Designing a minibinder against a kinesin light chain-like protein

The target is a kinesin light chain-like protein from Astrocoeniina, and the sequence used here may be a single domain of it. The binding site is a mostly helical surface that includes the start of the chain.

Target sequence: MGDLKKAKHCHERALDVRLEKLGPEHVNVAVSYNNLGLVHQHQGDLKQAKDYHERALDVRLKKLEPEHVDVPSSYNNLGTVHEQLGDLKQAKDCHERALDVRLKKLGPEHVDVPISYNNLGVVHKQLAG

Starting minibinder, 94 residues: SELEEEIREQVEEMIEMIAEIIKGKKGAEEFEEKLREALREADSLKEALEDMLDIIKEIRKELGLIGSRKLNIAFLLVENTKDLAEELEELEDD

Co-folded model of the target and the binder:
């Protein structure tokens, strides 16, 4: 009950400070969007979570190299939100993009790779059934 | 600062979240105490959060929670809050 209410407030304040000090296209603003997406996801506010994660991904794609580790993190977060919304085709696409970058940049033995395979497995089960 | 206090309160909230995720598993109370000790013993919020990330990695492995969506959310929030704490020190400009 009231889970993550303090976290939400903190990251809303952080977003305000970052927007004021750094501007709307700074990568740390994307981190704030990502955090708010995670909080809303935990609270079950999936449409708001999707919006925040899309904003984070948009900034990250503009300001970071496509193979930066934060890019697959945003795809993973979006994929999980799409899965929860029932958008299984979009969830699969997001998780495949995250896995592809993780394999190329981190290698098949990195701890994040099994996370991506597990996420794809969950989506494949839901698509099959 | 006011934001630093809010971060500390958020960290306490995240420890409660993690404790609920692992409740009932063997060793859960010991991991919860490790998390609370990390916050209590650290010289800074950044150090506390760094220690918490290591503890969450241990939780994933030892309690079989690598695929846990809730624990992954907790890990990412802790990681990003550590970066926020570090950034705020830089933004406050000495």
């Amino acid at each position: 009950m009231g889970d993550l209410k303090k976290a939400k407030h903190c990251h809303e304040r952080a977003l305000d400070v970052r927007l004021e000090k750094l501007g709307p296209e700074h990568v740390n603003v994307a981190v704030s969007y990502n955090n708010l997406g995670l909080v809303h996801q935990h609270q079950g506010d999936l449409k708001q979570a999707k919006d925040y994660h899309e904003r984070a991904l948009d900034v990250r794609l503009k300001k970071l190299e496509p193979e930066h580790v934060d890019v697959p993190s945003s795809y993973n977060n979006l994929g999980t939100v799409h899965e929860q919304l029932g958008d299984l085709k979009q969830a699969k696409d997001c998780h495949e993009r995250a896995l592809d970058v993780r394999l190329k940049k981190l290698g098949p033995e990195h701890v994040d790779v099994p996370i991506s395979y597990n996420n794809l497995g969950v989506v494949h089960k839901q698509l099959a059934g | 600062s006011e934001l630093e206090e809010e971060i500390r309160e958020q960290v306490e909230e995240m420890i409660e979240m993690i404790a609920e995720i692992i409740k009932g598993k063997k060793g859960a109370e010991e991991f919860e105490e490790k998390l609370r000790e990390a916050l209590r013993e650290a010289d800074s919020l950044k150090e506390a959060l760094e220690d918490m990330l290591d503890i969450i990695k241990e939780i994933r492995k030892e309690l079989g929670l690598i695929g846990s969506r809730k624990l992954n959310i907790a890990f990412l929030l802790v990681e990003n809050t550590k970066d926020l704490a570090e950034e705020l020190e830089e933004l406050e400009d000495d």

The binder meets this site with its helices 1 and 4. Helix 1 lies along the target's stretch from Leu4 to Arg13, while helix 4 crosses target Ala14, Arg18, Val31, Asn35 and Leu38. All structures here are computed, and every verdict on binding reflects a model's assessment of the interface rather than a measurement.

1. What happens when Q10A trims a glutamine in binder helix 1 to alanine? The candidate is predicted to bind far better and becomes the best design so far. Gln10 rests against target Ala7, Cys10 and His11 and hydrogen bonds to the histidine. Ala10 touches only Ala7, and binder Thr81 in helix 4 now forms a hydrogen bond with His11. A plausible reading is that glutamine crowds this spot, and that a methyl group lets the helices settle against the target.

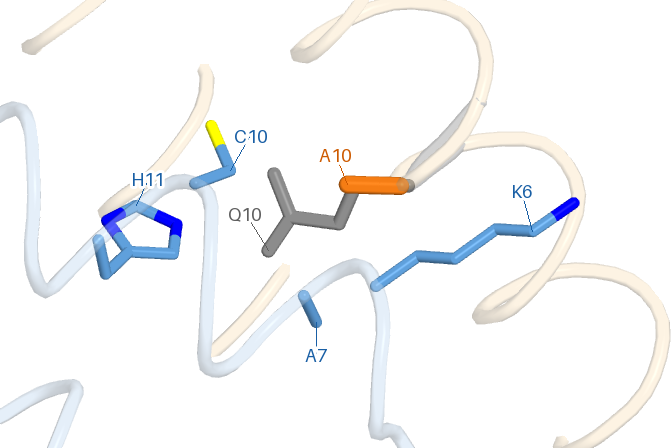
Q10A beside target Lys6, Ala7, Cys10 and His11, with the old side chain in gray, the new one in orange and target residues in blue. Only one of the repeated predictions is pictured each time, with dashes for its possible hydrogen bonds; the text goes by what most predictions agree on, which may be fewer bonds.

2. How does I73S, which puts a small polar residue in helix 4, affect the design? Predicted binding is about the same, so the mutation is not kept. Ile73 lies against target Leu38 and Gln41, whereas serine only grazes Leu38. The isoleucine's packing appears to be dispensable.

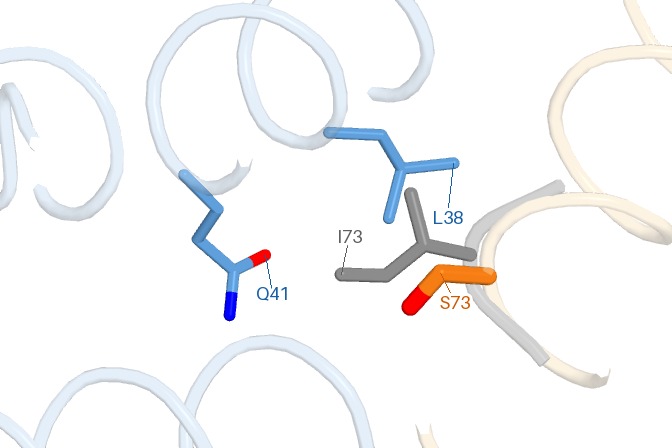
I73S with target Leu38 and Gln41.

3. Does it matter if E2D shortens an acidic side chain at the start of helix 1? Predicted affinity hardly moves, and Glu2 stays. Neither residue holds a lasting contact with the target in this comparison. At the binder's other end, Asp94 comes to rest against target Lys21, with no evident benefit.

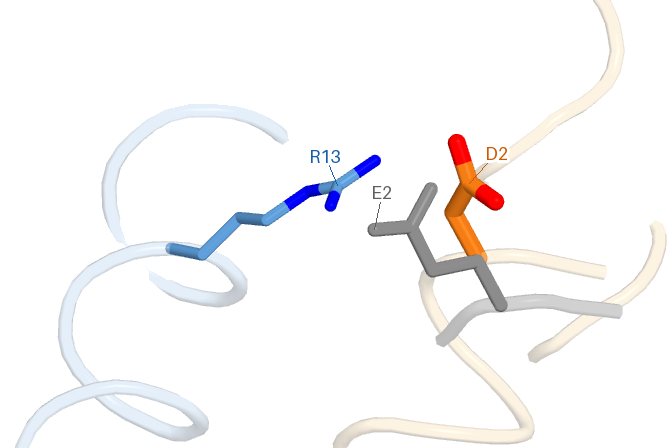
E2D shown with target Arg13.

4. What does reversing a charge in helix 4 with E87K do? The candidate is expected to bind about as well, and it is set aside. Glu87 forms a salt bridge with target Arg18, while lysine merely brushes Arg18 and Asn28. Binder Asp83, a helical turn away, picks up a salt bridge to Arg18, which may make up for the loss.

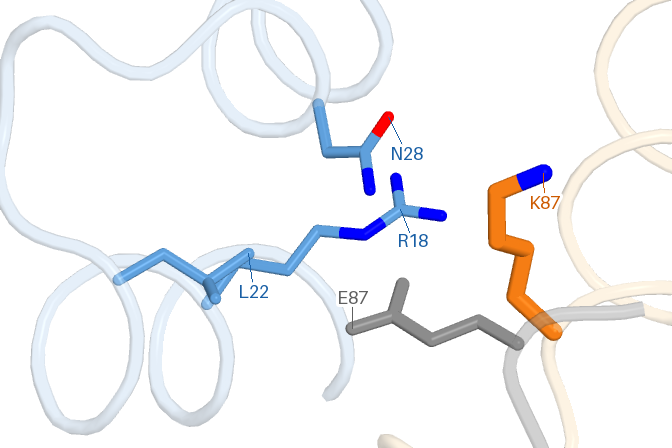
E87K near target Arg18, Leu22 and Asn28.

5. What if E9Q replaces an acid in helix 1 with its neutral amide? Predicted binding is essentially unchanged, so Glu9 remains. Both side chains make only glancing contact with target Lys6. Opposite charges can be neighbors without forming a salt bridge, and there seems to be little attraction to lose here.

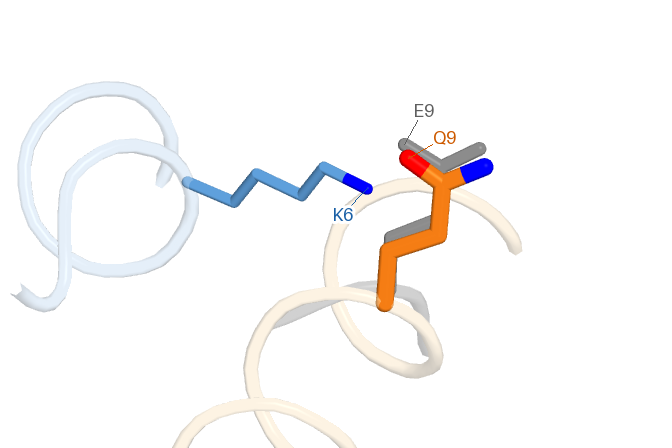
E9Q next to target Lys6.

6. How does the design respond to E13M, a change from acidic to hydrophobic in helix 1? It is predicted to bind far worse, and the mutation is dropped. Glu13 lies against target Leu4 and Lys6 and hydrogen bonds to the backbone from Leu4 through Ala7. A target helix begins there, and a helix's first turn exposes NH groups that welcome oxygen acceptors. With methionine, the binder cannot be placed reliably, so there are no new contacts to interpret. A long nonpolar side chain probably suits this polar spot poorly.

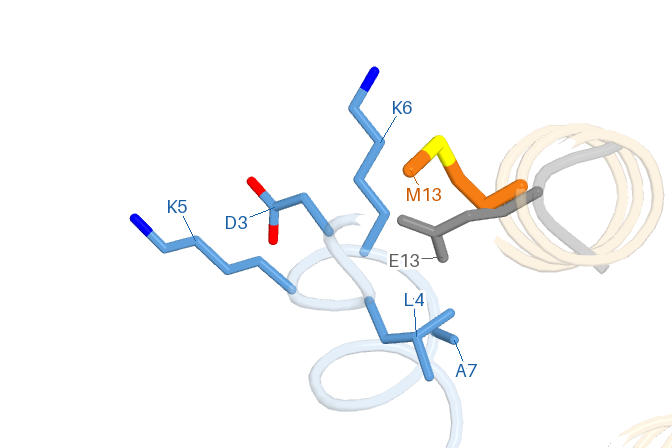
E13M with target Asp3, Leu4, Lys5, Lys6 and Ala7.

7. What about serine at the same position, E13S? Predicted affinity is about level with the best design so far, which keeps Glu13. Serine gives up the backbone hydrogen bonds and only skims target Leu4, Lys6 and Ala7, while binder Ala10 gains contact with target Cys10. It also removes a negative charge from beside target Asp3. Glutamate's hydrogen bonds may therefore be roughly offset by the cost of fitting a long, charged side chain here.

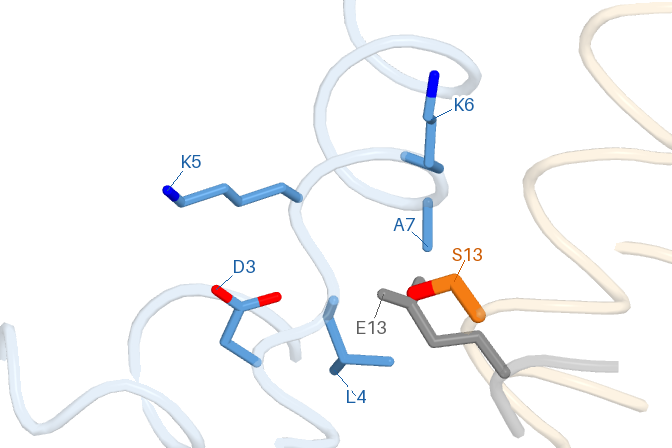
E13S beside the target segment from Asp3 to Ala7.

8. Does E20H, a histidine farther along helix 1, change the picture? The candidate is predicted to bind much as before and is not carried forward. Glu20 only grazes target Met1, and histidine finds no regular partner. This position appears to lie on the fringe of the interface.

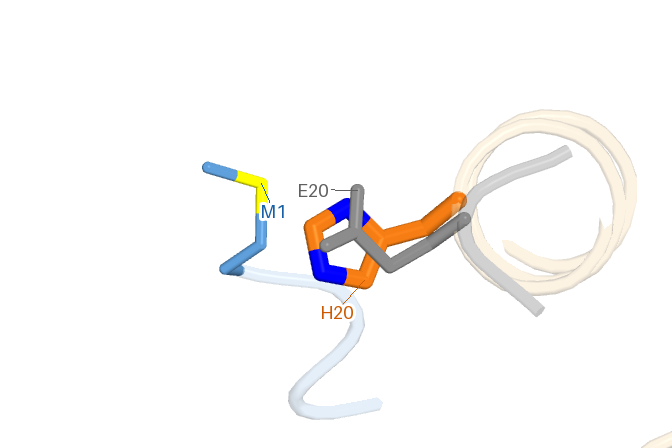
E20H shown with target Met1.

9. What follows when N80A removes an amide from helix 4? Predicted binding holds roughly steady, and Asn80 stays. Asparagine sits against target Val31 and Asn35, while alanine reaches only Asn35. The extra reach to Val31 seems to add little at this stage.

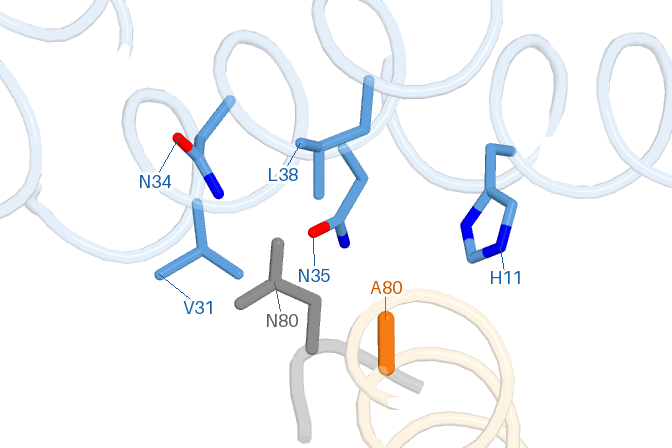
N80A among target His11, Val31, Asn34, Asn35 and Leu38.

10. Is the design sensitive to S68N, an exchange of polar residues in the loop before helix 4? Predicted affinity is about the same, so Ser68 is retained. Neither serine nor asparagine engages the target consistently, which fits the lack of effect.

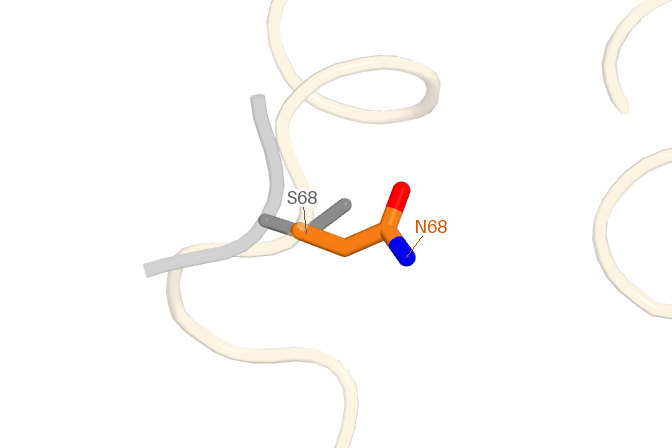
S68N in close-up, with no target residue near enough to draw.

11. What if E9K places a positive charge in helix 1? The candidate is expected to be a similar binder and is set aside. Like glutamate, Lys9 only brushes target Lys6. Elsewhere, binder Glu90 gains a backbone hydrogen bond with target Lys21. Acidic, neutral and basic residues all fare alike at position 9, suggesting that its charge matters little.

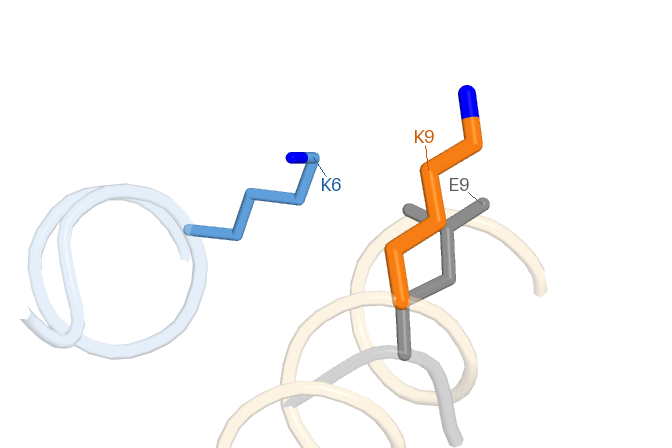
E9K next to target Lys6.

12. How does E13D fare, keeping the charge in helix 1 but shortening the side chain by one carbon? Predicted affinity rises sharply, and this becomes the best design so far, with Q10A/E13D. Asp13 hydrogen bonds to the backbone of target Lys5, Lys6 and Ala7, though no longer to that of Leu4. It still lies against Leu4 and Lys6, close to the like charge of Asp3. Binder Ala10 and Glu6 now contact target Cys10, and binder Glu2 forms a salt bridge with target Arg13. Aspartate may combine serine's compactness with glutamate's ability to cap the target helix, letting helix 1 sit closer. Methionine offers neither property.

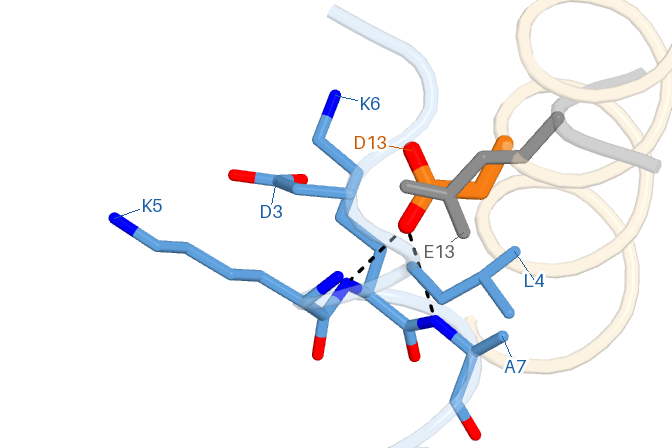
E13D with target Asp3, Leu4, Lys5, Lys6 and Ala7.

13. What comes of E16I, which introduces a branched hydrophobic residue in helix 1? Predicted binding is little changed, and Glu16 stays. Isoleucine settles against target Met1 and Gly2, which glutamate only skims. Chain ends are often mobile, so added packing there may be worth little.

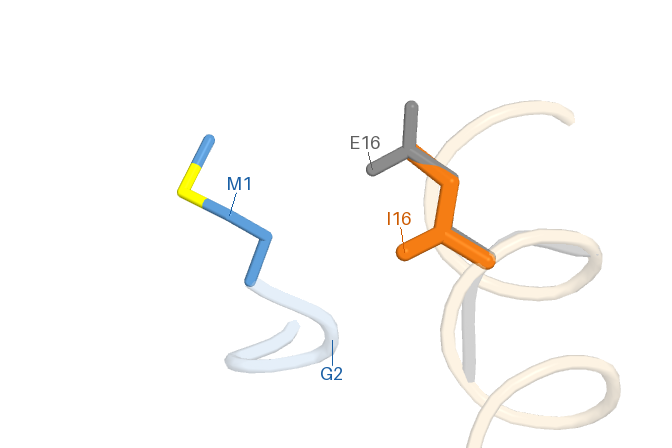
E16I beside target Met1 and Gly2.

14. What is the effect of T81L, a larger and nonpolar side chain in helix 4? The candidate is expected to be a far weaker binder, so Thr81 is retained. Leucine still touches target His11 but cannot make threonine's hydrogen bond to it. Binder Asn80 also loses contact with target Val31, binder Leu91 with target Arg18, and binder Asp94 loses its salt bridge to target Lys21. These losses suggest that helix 4 shifts, although this mutation cannot separate the missing hydroxyl from the added bulk.

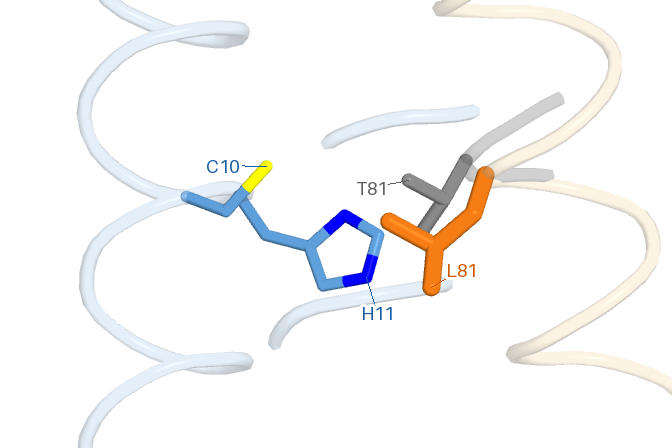
T81L with target Cys10 and His11.

15. What happens when L76Q turns a leucine in helix 4 into a polar glutamine? Predicted binding is stronger, and the best design so far now carries Q10A/E13D/L76Q. Gln76 preserves leucine's contact with target Leu38 and adds a hydrogen bond to target Asn77, while binder Glu6 loses its contact with target Cys10. Glutamine probably suits this border between nonpolar and polar surface because its methylene groups can pack while its amide tip finds a partner.

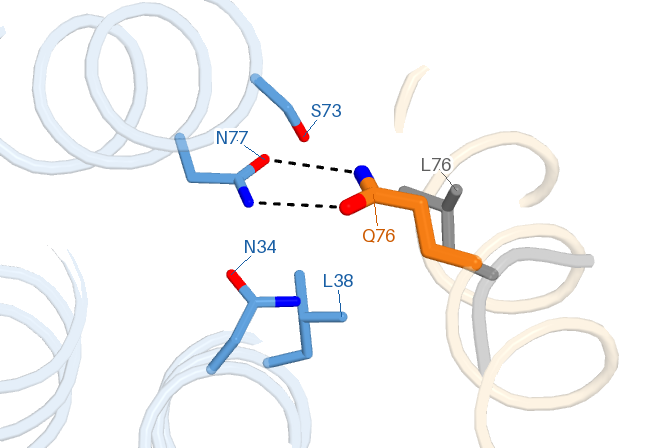
L76Q among target Asn34, Leu38, Ser73 and Asn77.

16. Does L3M, a more flexible hydrophobic residue early in helix 1, make a difference? Predicted affinity stays about level, and the mutation is not kept. Leu3 only grazes target Arg13, whereas methionine reaches target Ala14. Meanwhile, binder Leu77 loses contact with target Val39. The gain and loss may cancel, or both may be minor.

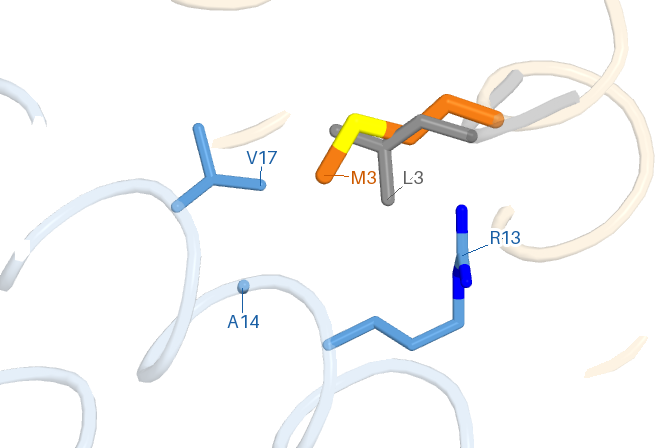
L3M near target Arg13, Ala14 and Val17.

17. What does K26P do by placing proline in a binder loop? The candidate is predicted to bind about equally well, so Lys26 remains. Neither residue has a persistent partner on the target, and the loop apparently tolerates proline's restricted backbone.

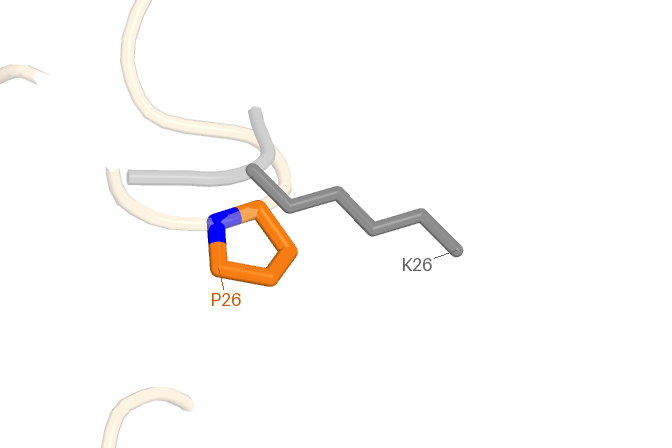
K26P in close-up, with no target residue within drawing range.

18. How does L91H, a polar ring near the end of helix 4, compare? Predicted affinity falls, and Leu91 stays. Leucine rests against target Val17 and Arg18, while histidine keeps no regular contact. In helix 1, binder Glu6 also loses its hydrogen bond and packing with target His9, and binder Ile7 loses contact with target Cys10. Leucine likely fits the nonpolar surface of the valine and the arginine's stalk, and may thereby steady the neighboring helix too.

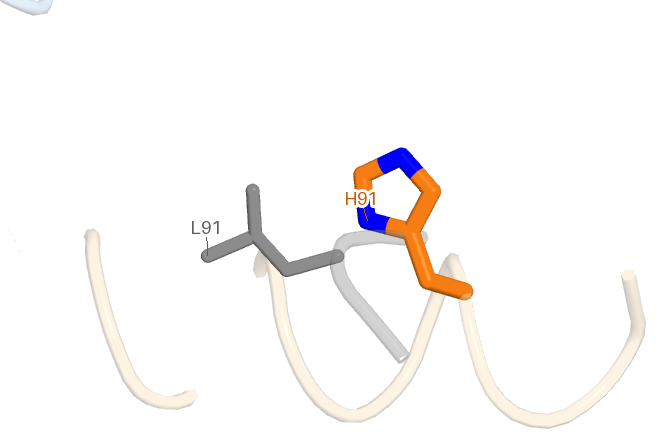
L91H with the old binder laid onto the new pose and no target residue close enough to draw.

The best design overall carries Q10A/E13D/L76Q and is predicted to bind far better than the starting design, with a confidently modelled interface.

Final sequence: SELEEEIREAVEDMIEMIAEIIKGKKGAEEFEEKLREALREADSLKEALEDMLDIIKEIRKELGLIGSRKLNIAFQLVENTKDLAEELEELEDD

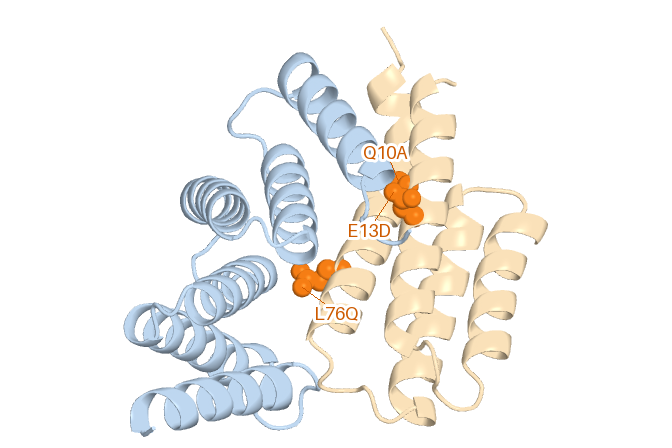
The whole final complex, with the target in pale blue, the binder in pale orange and the side chains changed by Q10A/E13D/L76Q as orange spheres.

On binder helix 1, the predictions favor short side chains facing the start of the target's first helix. Position 10 does best with alanine against target Ala7 and Cys10. Position 13 does best with aspartate, which accepts hydrogen bonds from the target backbone at Lys5 to Ala7. Glutamate and serine are less favorable there, and methionine is the one to avoid.

On binder helix 4, the predictions favor threonine at 81 to hydrogen bond with target His11, glutamine at 76 to span target Leu38 and Asn77, and leucine at 91 against target Val17 and Arg18. They argue against leucine at 81 and histidine at 91. The modelled interface also includes hydrophobic packing by binder Met17 and Leu77, and salt bridges from binder Glu6 to target Arg13 and from binder Arg69 to target Glu83, though no candidate tests these positions.

Loop mutations, charge changes at binder positions 9 and 87, and extra packing at the tip of the target chain leave predicted binding about where it is. What the predictions favor most is a side chain whose length and polarity both match its spot, with hydrogen-bonding groups facing the target's exposed backbone, His11 and Asn77.